Antibody Fv design against a Mucorales Pop8-like protein

The target was a Ribonucleases P/MRP subunit Pop8-like domain-containing protein from Mucorales. The site combined a helical surface with neighboring strands and loops. All structures and binding outcomes here came from computation, not experiment.

Target sequence: MSTTNTSNTKPWFKNLKPIQEWQYLKVKIWSDEELDVNITEVSFRMSIQQALQSIFGQVGASCYVNVLDWNQYRNEGIIKVKQSELTTVWSSMLNHQFLIANKACALDVVSSSAHLISLAQ

Starting Fv: VH: EVQLVQSGAEVKKPGSSVKVSCKASGGTLDFVAISWVRQAPGQGLEWMGGIIPKLGITNYAQKFQGRVTITADESTSTAYMELSSLRSEDTAVYYCARRDLLEDYSPFDSWGQGTLVTVSS VL: NFMLTQPHSVSESPGKTVTISCTRSSGSIRSSYIYWYQQRPGSAPTTVIYRDDERPSGVPDRFSGSIDSSSNSASLTISGLKTEDEADYYCQSDLFVFRHIVFGGGTKLTVL

Predicted complex (target, then binder):
């Protein structure tokens, strides 16, 4: 009990290598005004690809992004990305602004998880 | 439970800079957002900016753009806020506050104790 | 891009109910979540309501939050008022979890 090393003792989970290769992001399309149209999964996927291209060019466009789910009622989706590309994908989304039906929109990362179980909706 | 411990009070001259630290204990800075919020005597809360330490991504309120720099050191679990070109109206208590990015739309769930910065001639 | 306006002060007697409003100046109050913080003198703020109407563990159920789309406002309601509820209360909205964080001006609650 009194023998715990403070900074150098690694918990039992330090060897969970496979679950560290991927990151899952819950992403919302946010708008300044109420949208009159349903946003499709295709539009969601395209907005992320445009963010990657717009912010980081060809390097951004080569990032792996897999849309696993899209909830058109909440305008929220779940994407799977590589851990090694996480900063690029996240930064691209936070810095990209676009229009849907002439209304200002943006991408907002609502939450993040390395575990598939957090994707249960 | 994560505790945020801030550096001590400072007295500064106009035109100088101050750098306030905010150390997380009982946890890491993995997938959190650290915000800096100030409060002048008898006044309300004012968001200054924030950082996602794991990714190095920063955002600043427009009012402070150009005068504030927010950084983090993952190895020490410490965030920093530096405010330059100090004026008397910068006299305030400066708080750091944490949001857990693993939770959807999380609140600021932990606040530092505050750091009083007094700017006087 | 927008402001959150709160009354400067409210007062009420112990045992009564008080409502503190938070009105959004532009854009819809429904476009993002509203959070409420309590701050006692000399202390850091603490969360009393998040995501419009949810209470963190440990916050009494006499604290409640609500949204009124017609007035474009949020409200914090404290029933069964106690002297320990005397504090400043701030609403907060964020268009984005990490950015565009806006606090209301704050409301001083006095319990007489």
């Amino acid at each position: 009990m009194s023998t715990t090393n403070t900074s150098n003792t690694k918990p039992w989970f330090k060897n969970l290598k496979p679950i560290q290769e991927w990151q899952y992001l819950k992403v919302k399309i946010w708008s300044d005004e109420e949208l009159d149209v349903n946003i499709t999964e295709v539009s969601f996927r395209m907005s992320i690809q445009q963010a990657l291209q717009s912010i980081f060019g060809q390097v951004g466009a080569s990032c792996y992004v897999n849309v696993l789910d899209w909830n058109q009622y909440r305008n929220e989706g779940i994407i799977k990305v590589k851990q090694s590309e996480l900063t690029t994908v996240w930064s691209s989304m936070l810095n990209h602004q676009f229009l849907i039906a002439n209304k200002a929109c943006a991408l907002d990362v609502v939450s993040s998880s390395a575990h598939l179980i957090s994707l249960a909706q | 439970e994560v505790q945020l411990v801030q550096s001590g009070a400072e007295v500064k001259k106009p035109g100088s800079s101050v750098k306030v630290s905010c150390k997380a204990s009982g946890g890491t800075l993995d997938f959190v957002a650290i915000s800096w919020v100030r409060q002048a005597p008898g006044q309300g809360l004012e968001w200054m900016g924030g950082i996602i330490p794991k990714l190095g991504i920063t955002n600043y309120a427009q009012k402070f753009q150009g005068r504030v720099t927010i950084t983090a050191d993952e190895s020490t679990s410490t965030a920093y806020m530096e405010l330059s070109s100090l004026r008397s109206e910068d006299t305030a208590v400066y708080y750091c506050a944490r949001r857990d990015l693993l939770e959807d739309y999380s609140p600021f769930d932990s606040w530092g104790q505050g750091t009083l910065v007094t700017v006087s001639s | 891009n927008f402001m959150l306006t709160q009354p400067h002060s409210v007062s009420e007697s112990p045992g009564k109910t008080v409502t503190i409003s938070c009105t959004r100046s532009s854009g819809s109050i429904r476009s993002s979540y509203i959070y409420w913080y309590q701050q006692r003198p000399g202390s850091a703020p603490t969360t009393v309501i998040y995501r419009d109407d949810e209470r963190p563990s440990g916050v009494p159920d006499r604290f409640s939050g609500s949204i009124d789309s017609s007035s474009n406002s949020a409200s914090l309601t404290i029933s069964g008022l106690k002297t320990e509820d005397e504090a400043d209360y701030y609403c907060q909205s964020d268009l984005f979890v990490f950015r565009h964080i806006v606090f209301g001006g704050g409301t001083k609650l006095t319990v007489l």

Residues are numbered sequentially along each chain, not by an antibody scheme. At the start, CDR-H2 lay against the target helix bearing Leu86 and Trp90, CDR-H3 met the strands around target Lys26 and Val110, and CDR-L3 reached target Trp30, Leu94 and Asp108.

1. Logged light-chain Ser32Arg. Predicted affinity for the target: improved. The serine in CDR-L1 had made no consistent contact, whereas arginine lay against target Trp30 and formed a salt bridge with target Asp108. Its length and positive charge probably suited this aromatic and acidic patch. Light-chain Leu95 also gained a backbone hydrogen bond to target Trp30, while light-chain Arg99 lost its bond to the backbone of target Leu107. This variant became the working design.

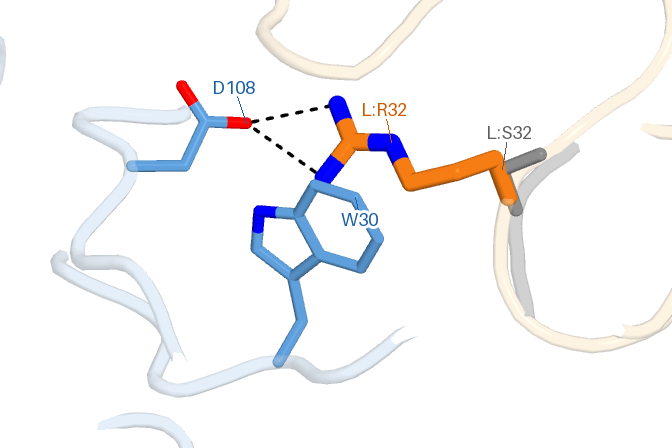
Light-chain Ser32Arg, with the old side chain in gray, the new one in orange, and target Trp30 and Asp108 in blue. Each close-up shows one of several predicted models, with close polar atoms joined by dashes; the discussion ignores those that don't recur across predictions.

2. Here heavy-chain Ile57Leu kept predicted binding about steady. In CDR-H2, isoleucine had touched target Thr87, Trp90 and Ser91, and leucine retained only Trp90. Hydrophobic contact with that ring may have been the part that mattered. The working design kept isoleucine.

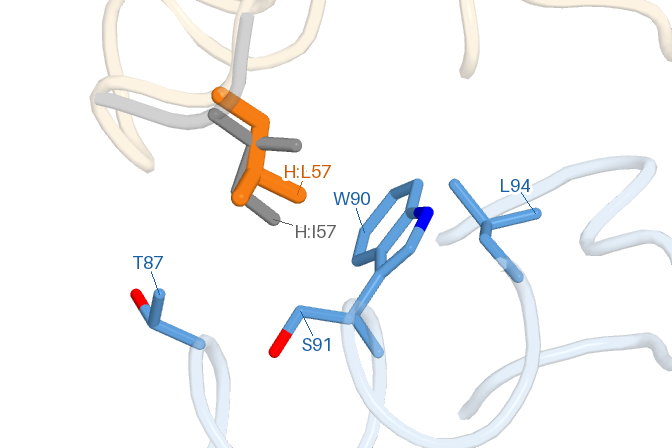
Heavy-chain Ile57Leu beside target Thr87, Trp90, Ser91 and Leu94.

3. For heavy-chain Leu102Glu, the computed binding call was improved relative to the working design. This CDR-H3 leucine had only grazed target Ser111, Ser112 and Ser113, while glutamate formed a salt bridge with target Lys14. An acid seemed better matched to these polar surroundings than a hydrocarbon side chain. The swap was carried forward.

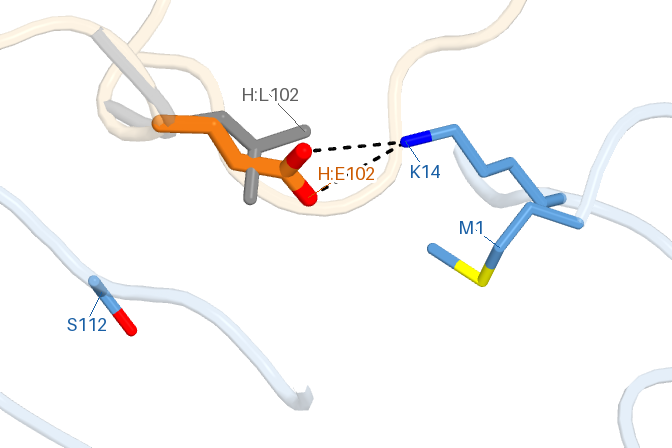
Heavy-chain Leu102Glu near target Met1, Lys14 and Ser112, with the old binder laid onto the new pose.

4. Logged heavy-chain Ile57Leu + light-chain Arg32Tyr. Predicted affinity: much worse. Heavy-chain Ile57 had rested on target Thr87 and Trp90, and light-chain Arg32 had engaged target Trp30 and Asp108. The variant could not be placed reliably, so its contacts were unknown. The leucine had been tolerated in variant 2, which cast suspicion on the bulky, uncharged tyrosine, but that swap was never tested alone. Neither was kept.

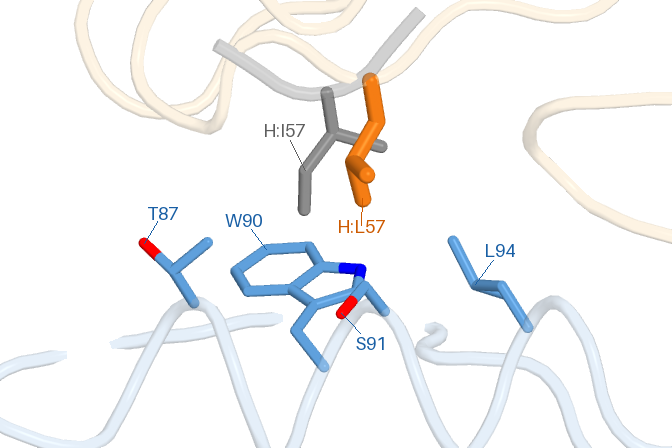
Heavy-chain Ile57Leu with target Thr87, Trp90, Ser91 and Leu94.

5. Here heavy-chain Tyr105Met + light-chain Val97Met sharply lowered modelled binding. The CDR-H3 tyrosine had hydrogen-bonded to target Glu76 and covered target Val110, and the CDR-L3 valine had made a backbone hydrogen bond to target Asp108. No dependable arrangement emerged afterward. Methionine lacks both tyrosine's hydroxyl and valine's stiffening branch, so either swap could have contributed. Both were dropped.

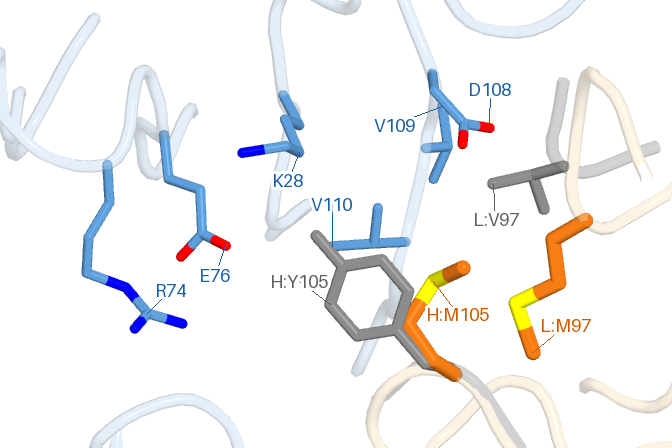
Heavy-chain Tyr105Met + light-chain Val97Met among target Lys28, Glu76, Asp108 and Val110.

6. For heavy-chain Glu102His + Tyr105Glu, the computed call was greatly weakened binding. These swaps removed the acid paired with target Lys14 and the tyrosine that met target Glu76 and Val110. Repulsion between the new glutamate and target Glu76 was plausible, but the complex was too uncertain to show it. The working design stood.

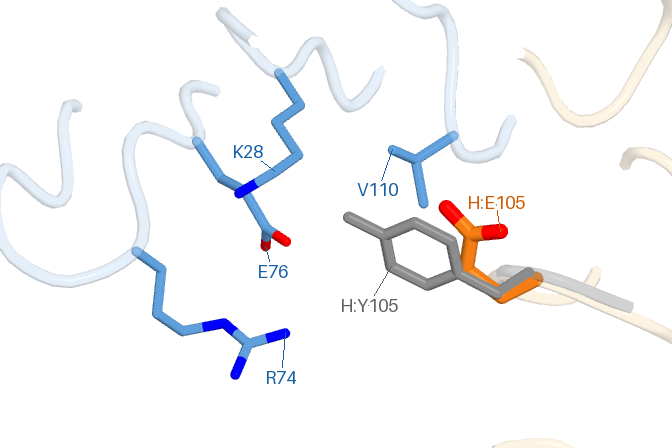
Heavy-chain Tyr105Glu near target Lys28, Arg74, Glu76 and Val110, with the variant laid onto the earlier design's pose.

7. Logged heavy-chain Asp30Leu + Asp104Trp. Expected affinity: far worse. In CDR-H1, Asp30 had touched target Phe13 and Lys14 and hydrogen-bonded to the latter's backbone. In CDR-H3, Asp104 had sat against target Lys26 and Val110, with a salt bridge to that lysine and a hydrogen bond to target Ser111. Larger hydrophobic residues presumably could not replace these polar links, though no trustworthy geometry was obtained and the two effects could not be separated. Both swaps were discarded.

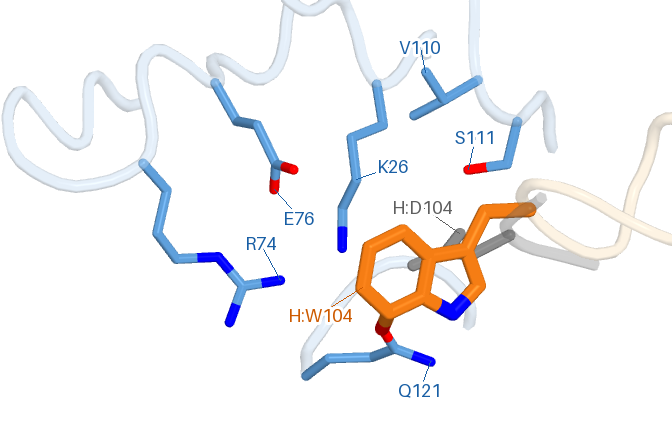
Heavy-chain Asp104Trp beside target Lys26, Glu76, Val110 and Ser111.

8. Here heavy-chain Leu55Ile + Leu101Ile raised predicted binding, and the Fv shifted on the target. In CDR-H2, Ile55 stayed against target Leu86 and Trp90 and traded packing on target Thr87 for a backbone hydrogen bond to it. In CDR-H3, Ile101 lost contact with target Trp90 but kept the backbone-to-backbone hydrogen bond with target Ser112. Heavy-chain Glu102 gained packing and a hydrogen bond with target Ser113, heavy-chain Tyr105 settled against target Glu76, and heavy-chain Phe31 left target Leu86 and Trp90. Branching closer to the backbone may have encouraged this reseating, though neither swap could be credited alone. Both entered the working design.

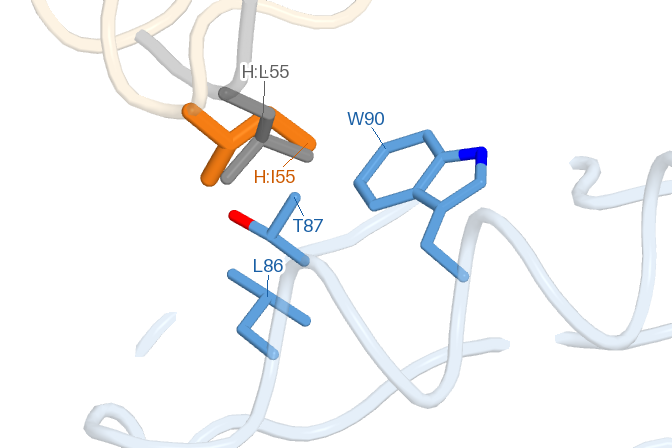
Heavy-chain Leu55Ile with target Leu86, Thr87 and Trp90.

9. For heavy-chain Asp104Glu, computed binding weakened relative to the working design. Glutamate preserved the salt bridge to target Lys26 but lost aspartate's packing on target Lys26 and Val110 and its hydrogen bond to target Ser111. It also brought its charge close to target Glu76. One extra methylene apparently spoiled the fit, and aspartate stayed.

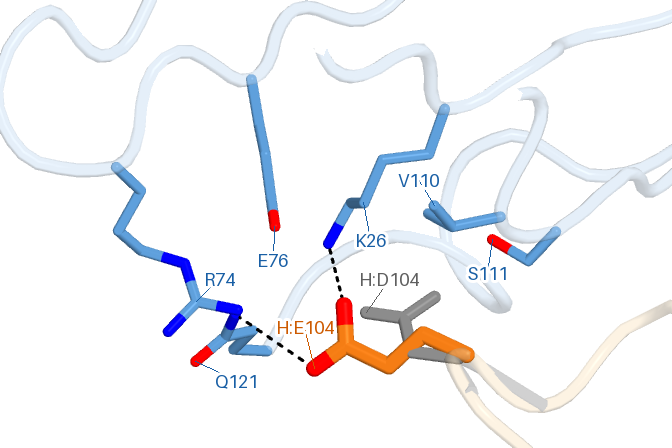
Heavy-chain Asp104Glu among target Lys26, Glu76, Val110 and Ser111.

10. Logged heavy-chain Tyr105Glu alone. Predicted affinity: much worse. Glutamate still touched target Val110 but lost tyrosine's hydrogen bond and packing with target Glu76, and light-chain Leu95 came away from target Trp30. An acidic partner probably favored a hydroxyl donor over another acid. The swap was rejected, and its effect could account for much of the drop in variant 6.

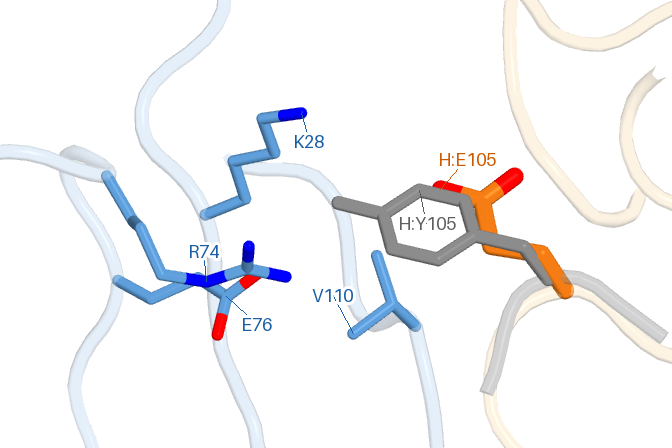
Heavy-chain Tyr105Glu beside target Lys28, Arg74, Glu76 and Val110.

11. Here heavy-chain Ile101Glu + light-chain Leu95Val lowered expected binding. The glutamate kept the backbone bond to target Ser112, but the shorter CDR-L3 valine lost leucine's contact with target Trp30. Light-chain Val97 and Phe98 disengaged from target Asp108 and Trp90, respectively. Heavy-chain Tyr105 stopped packing against target Glu76, while heavy-chain Phe31 picked up target Ala114. A loosened CDR-L3 was one possible cause and the added charge another. Neither swap was retained.

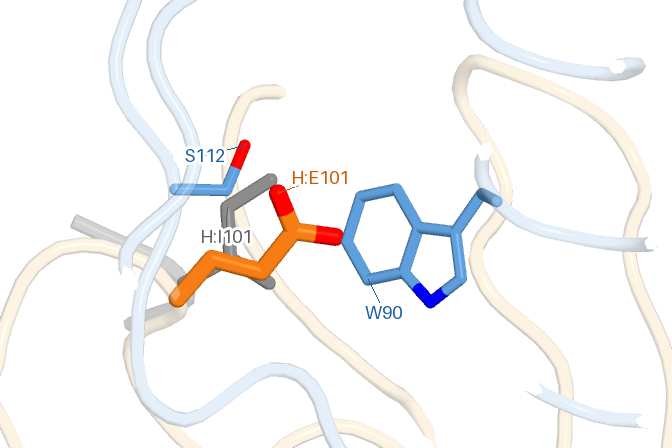
Heavy-chain Ile101Glu with target Trp90 and Ser112.

12. For light-chain Leu95Pro, the computed call was weakened binding. Proline gave up target Trp30 and only brushed target Asp108, and light-chain Val97 and Phe98 lost the same contacts as in variant 11. New salt bridges joined light-chain Arg32 to target Asp32 and light-chain Arg99 to target Asp108, and heavy-chain Asn59 met target Leu94, but these gains apparently did not compensate. Leucine, which seemed to help seat the loop, was kept.

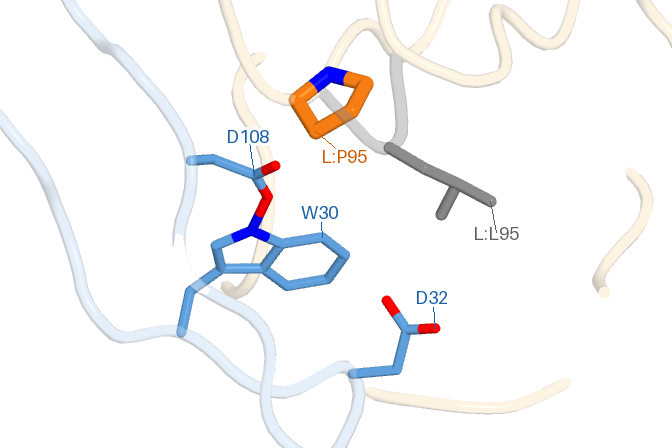
Light-chain Leu95Pro near target Trp30, Asp32 and Asp108.

13. Logged light-chain Phe96Ile. Modelled affinity: far worse. The CDR-L3 phenylalanine had lain across target Ala106 and Asp108, whereas isoleucine met target Leu94 on the helix. Light-chain Phe98 moved from target Trp90 to Val110, light-chain Leu95 left target Trp30, and light-chain Arg99 lost its bond to the backbone of target Leu94. The flat ring may have held the whole loop in register. The working design was unchanged.

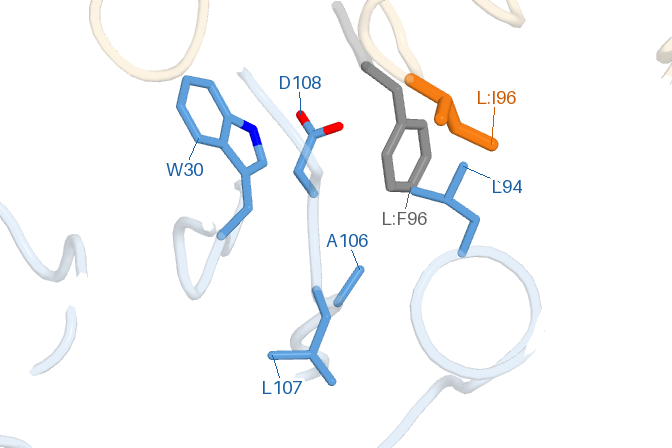
Light-chain Phe96Ile among target Trp30, Leu94, Ala106 and Asp108.

14. Here light-chain Phe98Ile greatly lowered predicted binding. This CDR-L3 ring had rested against target Trp90, and with isoleucine the Fv had no reliable placement. A smaller aliphatic side chain probably could not reproduce the contact between two aromatic rings. Phenylalanine stayed.

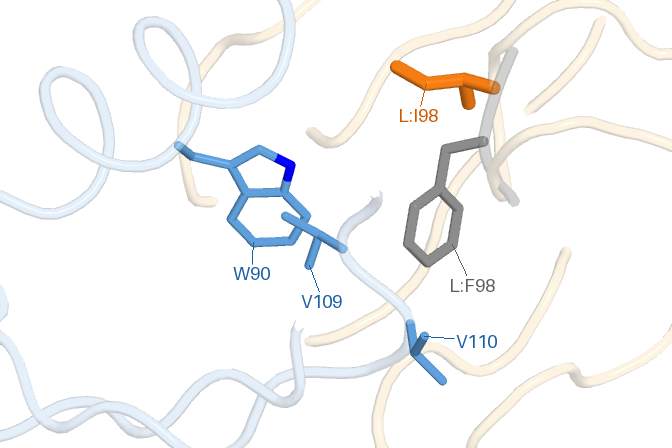
Light-chain Phe98Ile near target Trp90, Val109 and Val110, with the variant laid onto the earlier design's pose.

15. For heavy-chain Ile57Leu + light-chain Val97Tyr, computed binding was much weaker than for the working design. Leucine kept target Trp90 but lost Thr87. Tyrosine lost valine's backbone hydrogen bond to target Asp108 and only skimmed target Asp108, Val109 and Val110. Packing also disappeared between heavy-chain Tyr105 and target Glu76, and between light-chain Leu95 and target Trp30, although heavy-chain Phe31 gained target Ser113 and light-chain Phe98 gained target Val109. Given variant 2, the bulky tyrosine was the likelier cause, but it was not tested separately. Both swaps were dropped.

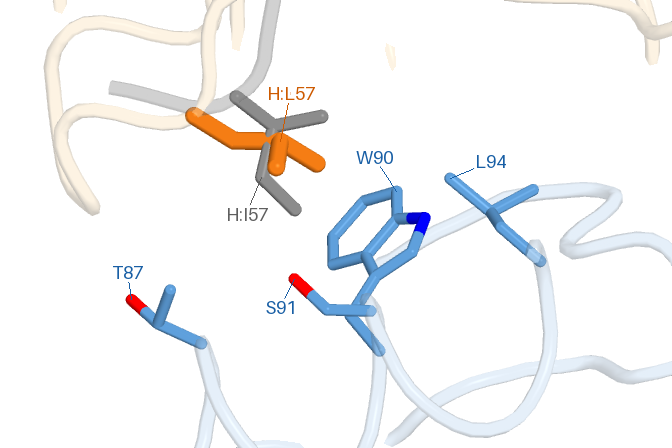
Heavy-chain Ile57Leu near target Thr87, Trp90, Ser91 and Leu94.

The best design was variant 8, carrying light-chain Ser32Arg and heavy-chain Leu55Ile + Leu101Ile + Leu102Glu. Its predicted binding was far better than that of the starting Fv, and its interface was modelled with confidence.

Final Fv: VH: EVQLVQSGAEVKKPGSSVKVSCKASGGTLDFVAISWVRQAPGQGLEWMGGIIPKIGITNYAQKFQGRVTITADESTSTAYMELSSLRSEDTAVYYCARRDIEEDYSPFDSWGQGTLVTVSS VL: NFMLTQPHSVSESPGKTVTISCTRSSGSIRSRYIYWYQQRPGSAPTTVIYRDDERPSGVPDRFSGSIDSSSNSASLTISGLKTEDEADYYCQSDLFVFRHIVFGGGTKLTVL

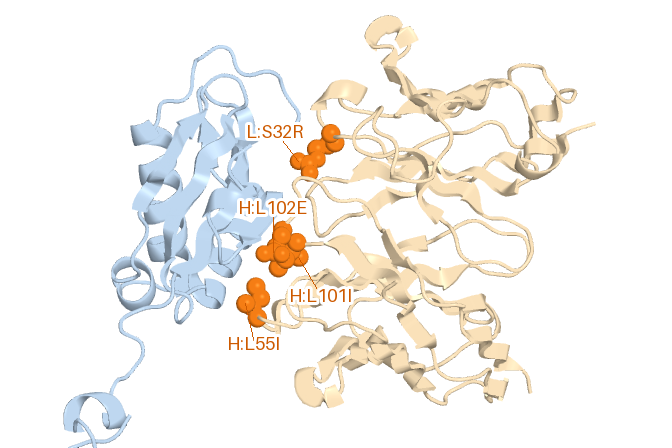
The whole final complex, with the target in pale blue, the binder in pale orange, and side chains that differ from the start as orange spheres.

On the target helix, the predictions favored hydrophobic cover around Trp90, supplied by heavy-chain Ile52, Ile55 and Ile57 and the ring of light-chain Phe98. Leucine was tolerated at heavy-chain position 57 when introduced alone. Farther along the helix, light-chain Arg99 held target Leu94.

On the strands, the predictions favored closely matched polar partners: light-chain Arg32 for target Asp108, the short acid of heavy-chain Asp104 for target Lys26 and Ser111, and heavy-chain Tyr105 for target Glu76. Heavy-chain Ile101 bonded to target Ser112 through its backbone. Glutamate was preferred to leucine at heavy-chain position 102, where its final partner was target Ser113 rather than Lys14. In CDR-L3, the favored arrangement put light-chain Leu95 on target Trp30, light-chain Phe96 across target Ala106 and Asp108, and light-chain Val97 in a backbone bond to that aspartate.

The predictions argued against lengthening heavy-chain Asp104, placing an acid at heavy-chain position 105, putting proline at light-chain position 95, or trading either light-chain Phe96 or Phe98 for isoleucine. Larger residues at light-chain position 97 also looked unfavorable, though they were tried only in paired swaps.